Scientist: The target is a cupin domain-containing protein from Longimicrobium sp., possibly a single domain of it: MKRLSADPPAARAERPSTAVLHDEANVRVIAFHLLPGQQVPPHHSAGTVLVHVVSGTGTLRGDGAEETLGPGESAVYAPGETHSIQCGEGGPLHFLAIISPRPG

The starting nanobody, numbered sequentially like the target, is: QVQLVESGGGLVQAGGSLRLSCAASGRTFSSYDMGWFRQAPGKEREFVAAISSSGGSTYYADSVKGRFTISRDNAKNTVYLQMNSLKPEDTAVYYCAASNLGLGGGLLGLFVDYWGQGTQVTVSS

Predicted complex (target, then binder):
Amino acid sequence: MKRLSADPPAARAERPSTAVLHDEANVRVIAFHLLPGQQVPPHHSAGTVLVHVVSGTGTLRGDGAEETLGPGESAVYAPGETHSIQCGEGGPLHFLAIISPRPG
Amino acid sequence: QVQLVESGGGLVQAGGSLRLSCAASGRTFSSYDMGWFRQAPGKEREFVAAISSSGGSTYYADSVKGRFTISRDNAKNTVYLQMNSLKPEDTAVYYCAASNLGLGGGLLGLFVDYWGQGTQVTVSS
Repeated sequence: MKRLSADPPAARAERPSTAVLHDEANVRVIAFHLLPGQQVPPHHSAGTVLVHVVSGTGTLRGDGAEETLGPGESAVYAPGETHSIQCGEGGPLHFLAIISPRPG
Repeated sequence: QVQLVESGGGLVQAGGSLRLSCAASGRTFSSYDMGWFRQAPGKEREFVAAISSSGGSTYYADSVKGRFTISRDNAKNTVYLQMNSLKPEDTAVYYCAASNLGLGGGLLGLFVDYWGQGTQVTVSS
């Protein structure tokens, strides 16, 4: 059993901040810290992507859908689904991306 | 902090081959997605190729697919660009790039953390 950090990575003004919390062939867990005005722009993964919001608010976009998520809420992107995550205006967004299998 | 040093550039005739190397210094090379960009005179810098931190995924610009191959050797902290069937339009300064975003290199064109100094590739007709 491996405990993962609940703390966000330090914010970066120039781009989304990330920390890889766990990395193996079957799964990568990445912590994200976004400031207002930042996003993870439209992209896709070959694997399934679970996004779990730890704190703050984010607008998640997928194929034909847009959802605003807050703390404790989650969304799942299918393999190959183009998706984006935009930080809300009210403050920083901390979320986890759980990606299976790992991206590369 | 990471320092990136390219080598292997030079003059080559059209149809020829060249292999570029990028040596990385600093800790945790194996955690970075790596890539190559190029900039021809009077043009904007453009994406060429990317490879994920584990080497499991590769990405190529359409203009180089089938001719260029990106690879990495994490034991040597080095990324390579094998360039085959070179054309005069491949003439450019080639830059090594690194990102620790963690998403496998698909967004490398937007989020580069470290750049190399560049190496000149000139393809004569």

All structures and outcomes here are computed, with no experimental check.

Take binder glycine 102 to arginine and leucine 110 to glutamate, both in CDR3. Gly102 makes a backbone hydrogen bond to target Arg28, and Leu110 rests on target Pro41. How should this variant rank against the starting design in predicted binding?

Colleague: Far below it. The Arg28 bond survives, but the binder shifts, losing its hydrogen bonds to target Arg15 and Thr18, and Glu110 only grazes the target. Arginine beside arginine may repel, and glutamate probably suits the nonpolar proline ring poorly.

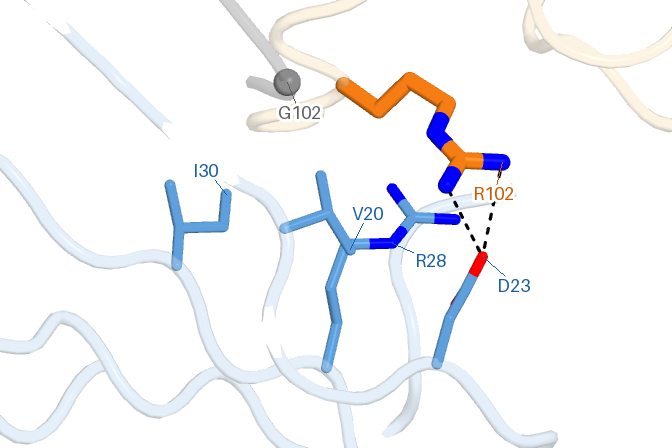
Glycine 102 to arginine near target Val20, Asp23, Arg28 and Ile30, with old side chains gray, new ones orange and target residues blue. Here and below, any dashes link polar atoms that lie close in one sampled model; only those that persist from model to model count as bonds in the text.

Scientist: Next come glycine 56 to alanine in CDR2, leucine 110 to isoleucine and aspartate 113 to serine in CDR3. Gly56 brushes target Gly104, Leu110 meets Pro41, and Asp113 forms salt bridges with target Arg12 and Arg15. Does the nanobody bind more or less avidly?

Colleague: Much less avidly, by prediction, with no reliable placement on the target. Serine has no charge to offer the arginines, a plausible cause.

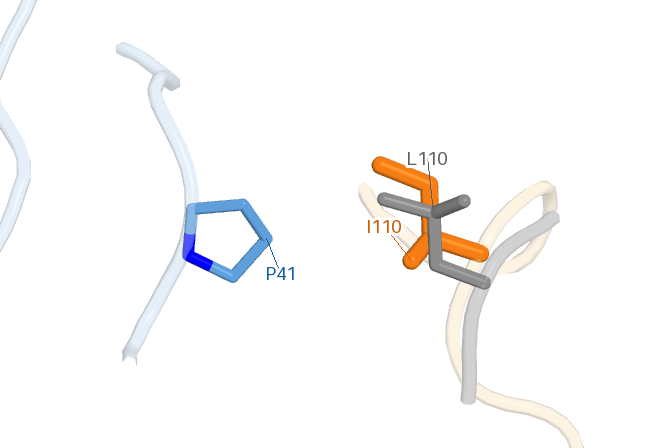
Leucine 110 to isoleucine beside target Pro41, overlaid on the earlier pose.

Scientist: How do leucine 101 to valine, glycine 102 to alanine and leucine 107 to alanine alter recognition? These CDR3 residues contact target Thr18, Arg28, and Pro41 with His43, respectively.

Colleague: Predicted recognition worsens sharply, and the binder's position becomes uncertain. Shortening two leucines probably sacrifices nonpolar contact, while alanine may restrict the backbone at 102.

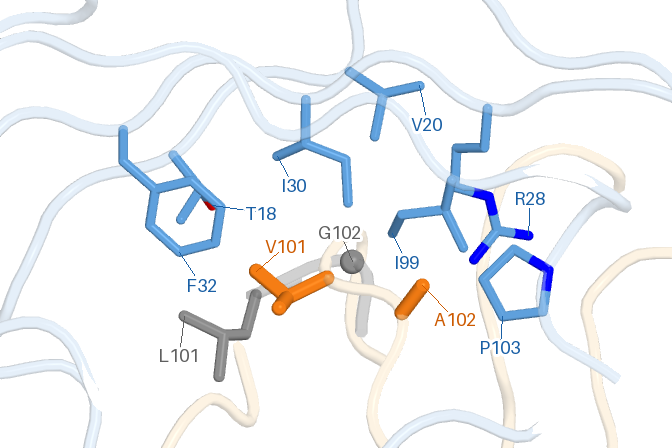
Leucine 101 to valine and glycine 102 to alanine near target Thr18, Arg28 and Ile30.

Scientist: Consider serine 57 to asparagine, phenylalanine 111 to tyrosine and aspartate 113 to threonine. Ser57 skims target Gly104, Phe111 lies against target Arg15, Pro16 and Pro41, and Asp113 pairs with the arginines. What happens to the interaction?

Colleague: It is predicted to be greatly diminished, with no convincing complex. The charge at 113 is gone again, though tyrosine's extra hydroxyl could also be at fault.

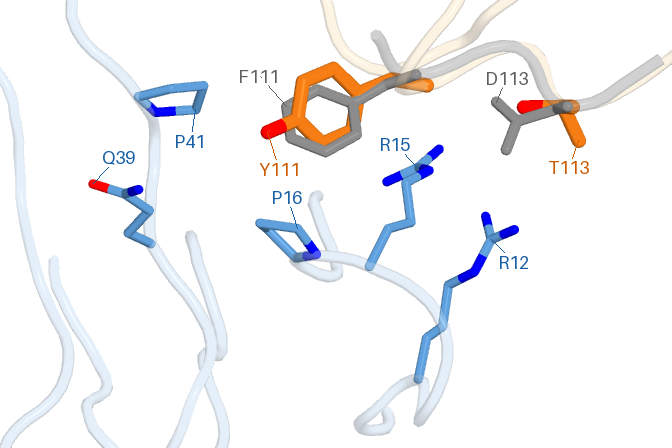
Phenylalanine 111 to tyrosine and aspartate 113 to threonine on the earlier pose, near target Arg12, Arg15, Pro16 and Pro41.

Scientist: Binder Leu103 touches target Phe32 and His43, and Leu107 touches Pro41 and His43. Suppose I say leucine 103 to phenylalanine with leucine 107 to isoleucine would impair recognition. True?

Colleague: True, and severely in the prediction, which finds no dependable binding position. Both stay hydrophobic, so shape may matter: phenylalanine is bulkier, and isoleucine branches nearer the backbone.

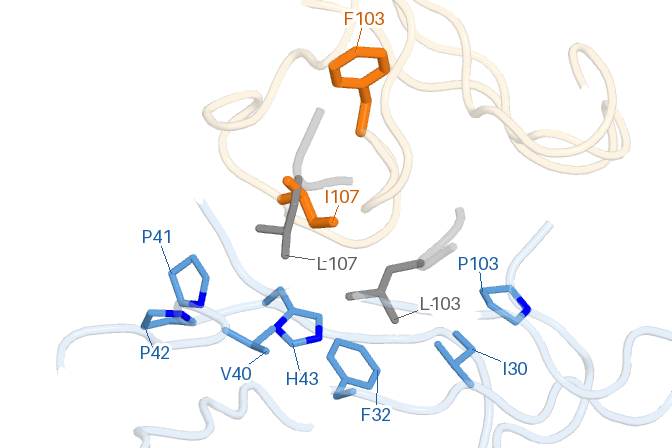
Leucine 103 to phenylalanine and leucine 107 to isoleucine on the earlier pose, near target Phe32, Pro41 and His43.

Scientist: With leucine 110 to phenylalanine and aspartate 113 to glycine, replacing a Pro41 contact and the arginines' partner, does the binder become less sticky?

Colleague: Yes, far less in the model, and its placement is unresolved. Glycine cannot form salt bridges, which may outweigh anything an aromatic ring offers the proline.

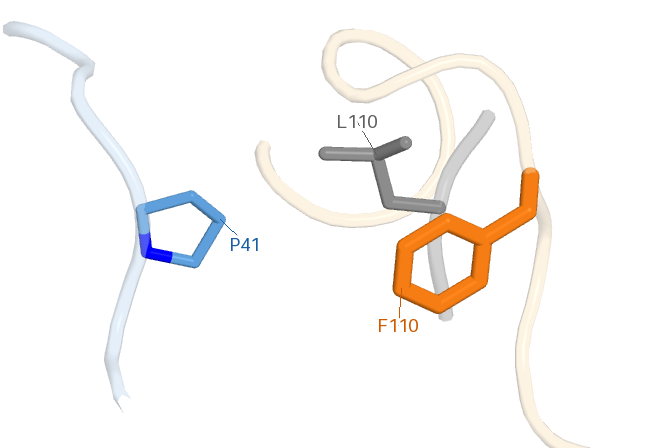
Leucine 110 to phenylalanine beside target Pro41, overlaid on the earlier pose.

Scientist: Where do glycine 55 to alanine, serine 99 to tryptophan and leucine 107 to glycine rank? Gly55 grazes target Gly104, Ser99 has no consistent contact, and Leu107 covers Pro41 and His43.

Colleague: Far below the running best, still the starting design, with no trustworthy predicted complex. Glycine removes the packing side chain at 107, and bulky tryptophan might distort CDR3.

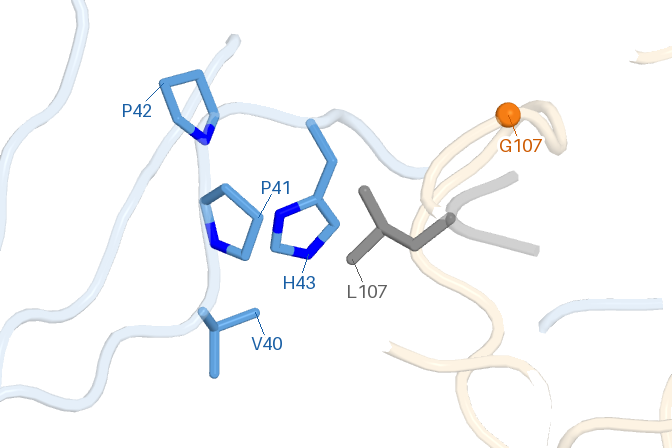
Leucine 107 to glycine on the earlier pose, near target Val40, Pro41, Pro42 and His43.

Scientist: Binder Asn100 hydrogen-bonds to target Arg15 and, through backbone, Thr18, while Asp113 pairs with Arg12 and Arg15. After asparagine 100 to aspartate and aspartate 113 to glycine, is binding more or less avid?

Colleague: Much less avid, the prediction suggests, and no clear arrangement emerges. A new negative charge at 100 apparently cannot make up for losing Asp113.

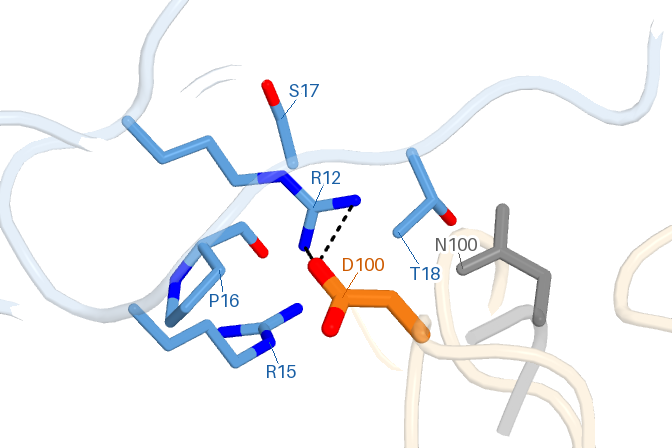
Asparagine 100 to aspartate near target Arg12, Arg15 and Thr18.

Scientist: How does asparagine 100 to aspartate with leucine 101 to isoleucine alter recognition? Asn100 bonds to Arg15 and Thr18, and Leu101 both leans on Thr18 and makes a backbone hydrogen bond to it.

Colleague: Predicted recognition improves, making this the running best. Asp100 forms salt bridges with target Arg12 and Arg15. Ile101 keeps the Thr18 contacts and also packs against Arg15, while binder Ser52 loosens from target Gly104. With Asp113 retained, two carboxylates now face two arginines, a likely benefit, though isoleucine may contribute too.

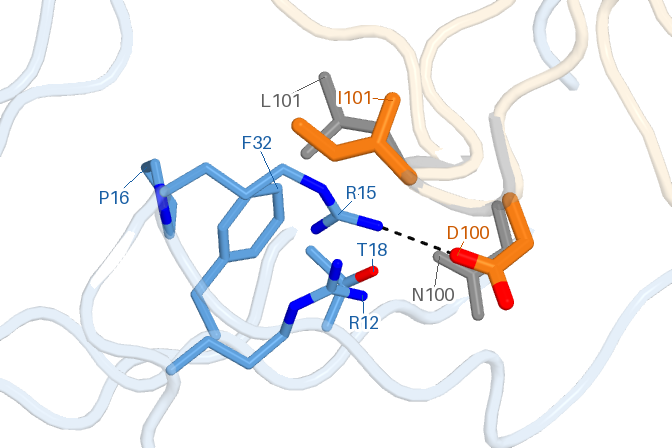
Leucine 101 to isoleucine and asparagine 100 to aspartate near target Arg12, Arg15 and Thr18.

Scientist: From there, take aspartate 100 to threonine, isoleucine 101 to glutamate and leucine 107 to phenylalanine. Those positions hold the arginine pair, Arg15 with Thr18, and Pro41 with His43, respectively. How does the interaction change?

Colleague: It is heavily diminished in the model, which cannot place the binder with confidence. Threonine gives up the salt bridges, and glutamate is probably a poor substitute for isoleucine's nonpolar packing.

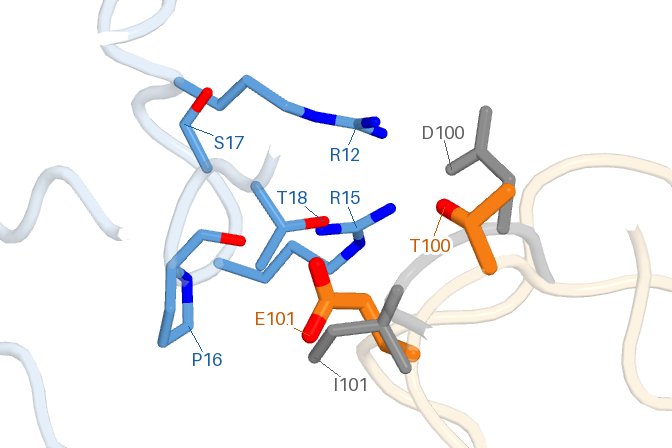
Isoleucine 101 to glutamate and aspartate 100 to threonine on the earlier pose, near target Arg12, Arg15 and Thr18.

Scientist: The binder's own Gly104 brushes target Arg28 and Pro103, while Leu107 and Leu110 share Pro41. Would glycine 104 to serine, leucine 107 to methionine and leucine 110 to glutamate impair recognition?

Colleague: Yes, predicted recognition suffers badly, with no settled pose. A charge against Pro41 is again suspect, and serine may limit the loop's bending.

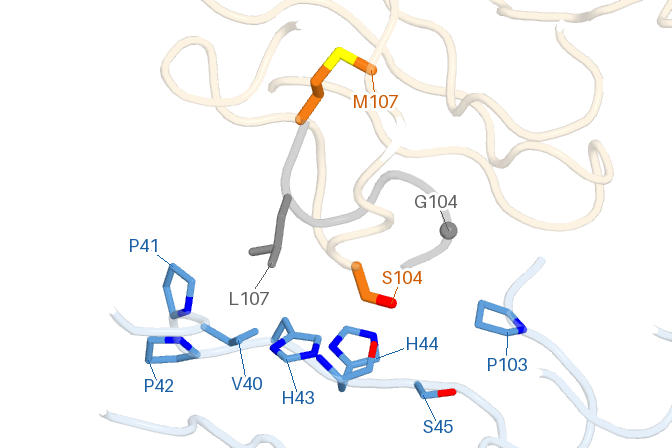
Glycine 104 to serine and leucine 107 to methionine on the earlier pose, near target Pro41, His43 and Pro103.

Scientist: Binder Gly56 and Ser99 lightly touch target Gly104 and Arg15, respectively, and Leu103 sits on Phe32. Do glycine 56 to serine, serine 99 to proline and leucine 103 to phenylalanine make the binder less sticky?

Colleague: Yes, much less by prediction, and its position is unclear. Proline may bend CDR3 unfavorably, or phenylalanine may crowd Phe32.

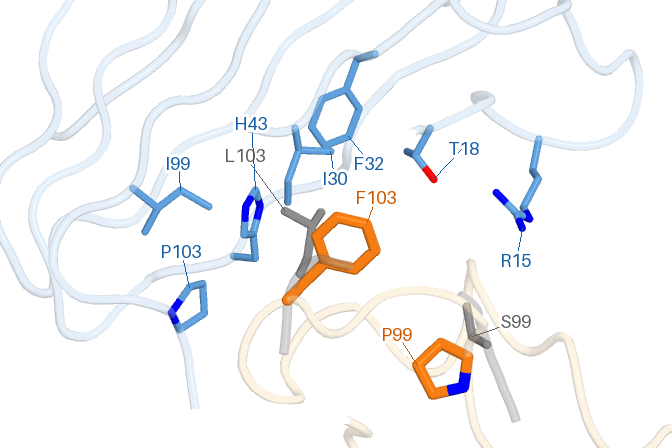
Leucine 103 to phenylalanine and serine 99 to proline near target Arg15, Thr18, Phe32 and His43.

Scientist: How does serine 53 to glycine with aspartate 113 to serine rank? Ser53, in CDR2, skims target Arg28, and Asp113 bridges Arg12 and Arg15.

Colleague: Far below the running best in predicted binding. Neither new residue keeps a steady contact. The binder moves, Asp100 loses Arg15, and Ile101 trades its backbone bond to Thr18 for one to Arg28. Asp113 may therefore help hold the whole loop in register.

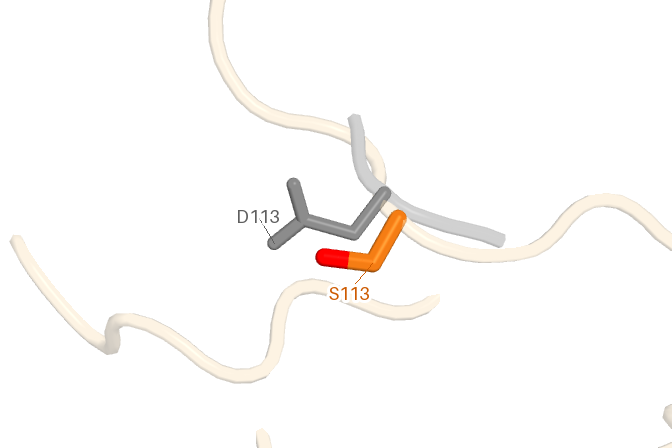
Aspartate 113 to serine, with the earlier binder superimposed on the variant's pose.

Scientist: Now serine 53 to alanine, glycine 56 to isoleucine and leucine 103 to phenylalanine. The first two graze target Arg28 and Gly104, and Leu103 meets Phe32. More avid or less?

Colleague: Far less avid, as modelled. The binder shifts, Ala53 just reaches target Arg102, and neither Ile56 nor Phe103 finds a lasting contact. Asp100 and Ile101 both lose Arg15. Phe103 recurs in poorly ranked variants, suggesting a bad fit, but never appears alone.

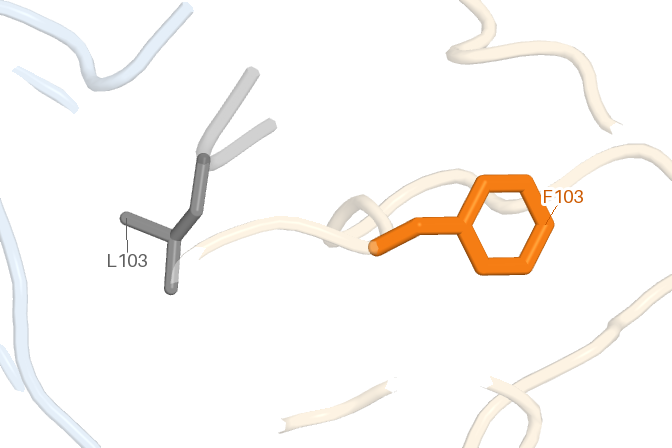
Leucine 103 to phenylalanine, with the earlier binder superimposed on the variant's pose.

Scientist: How do serine 52 to glycine, glycine 56 to asparagine and leucine 110 to valine alter recognition? Ser52 and Gly56 make glancing contact with target Gly104, and Leu110 rests on Pro41.

Colleague: Recognition is predicted to improve, and this becomes the running best. Asn56 packs against Gly104, the last residue of the target chain shown, and binder residues 55, 56 and 57 gain backbone-to-backbone hydrogen bonds with it. Ser53 now bonds to Arg28, Val110 keeps Pro41, and Gly52 still only grazes Gly104. CDR2 seems to settle around the chain end, though no single replacement can be credited.

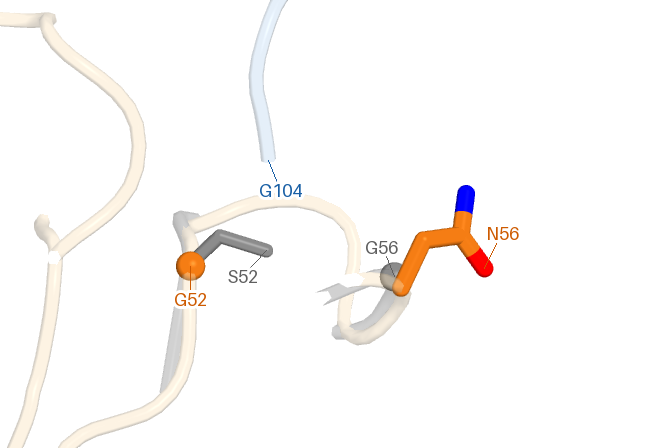
Glycine 56 to asparagine and serine 52 to glycine beside target Gly104.

Scientist: Binder Ser54 and Gly55 hydrogen-bond to that Gly104 backbone, and Asp100 pairs with the arginines. What do serine 54 to histidine, glycine 55 to phenylalanine and aspartate 100 to threonine do to the interaction?

Colleague: The predicted interaction is greatly diminished. Both rings find contacts, His54 with target Arg102 and Gly104, and Phe55 with target Ala46, Pro101 and Gly104. But the binder shifts, Thr100 has no steady partner, Ser53 releases Arg28, and Ser57 releases Gly104. The added packing apparently cannot repay the lost polar contacts.

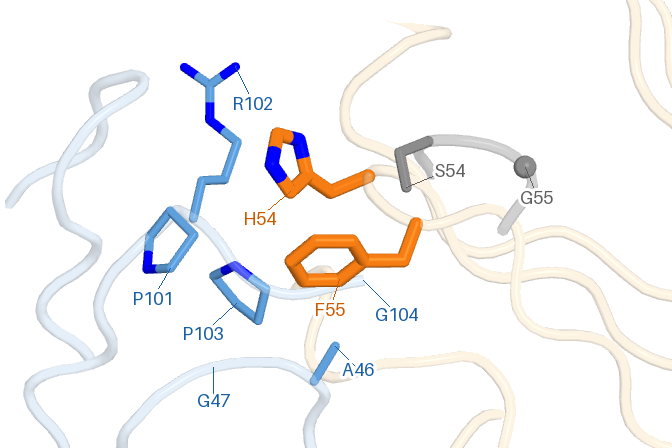
Serine 54 to histidine and glycine 55 to phenylalanine near target Ala46, Pro101, Arg102 and Gly104, with the earlier binder on the variant's pose.

Scientist: Which design is best overall?

Colleague: The one carrying Gly52, Asn56, Asp100, Ile101 and Val110. Its predicted binding ranks far above the start, with a confidently modelled interface: QVQLVESGGGLVQAGGSLRLSCAASGRTFSSYDMGWFRQAPGKEREFVAAIGSSGNSTYYADSVKGRFTISRDNAKNTVYLQMNSLKPEDTAVYYCAASDIGLGGGLLGVFVDYWGQGTQVTVSS

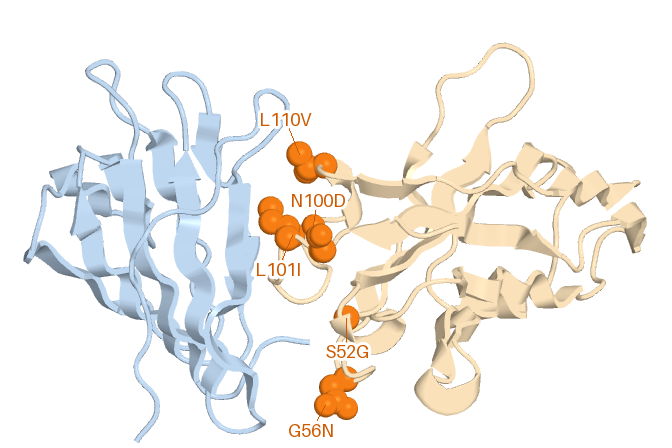
The final complex, with the target pale blue, the binder pale orange and side chains that differ from the start as orange spheres.

Scientist: So what does this target want from a binder?

Colleague: The predictions favor aspartates at binder positions 100 and 113, facing target Arg12 and Arg15. They favor nonpolar CDR3 side chains: Ile101 on Arg15 and Thr18, Leu103 on Phe32, Leu107 on Pro41 and His43, Val110 on Pro41, and Phe111 on Arg15, Pro16 and Pro41. Binder Gly102 and Ser53 bond to Arg28, while small or polar residues at 54 to 57 hydrogen-bond to target Gly104.

They disfavor removing either aspartate, replacing Leu107, putting phenylalanine at 103, placing glutamate at 101 or 110, and adding bulky rings to CDR2. Since every variant combines replacements, these preferences are inferences, with the most consistent support for keeping Asp113 and Leu107.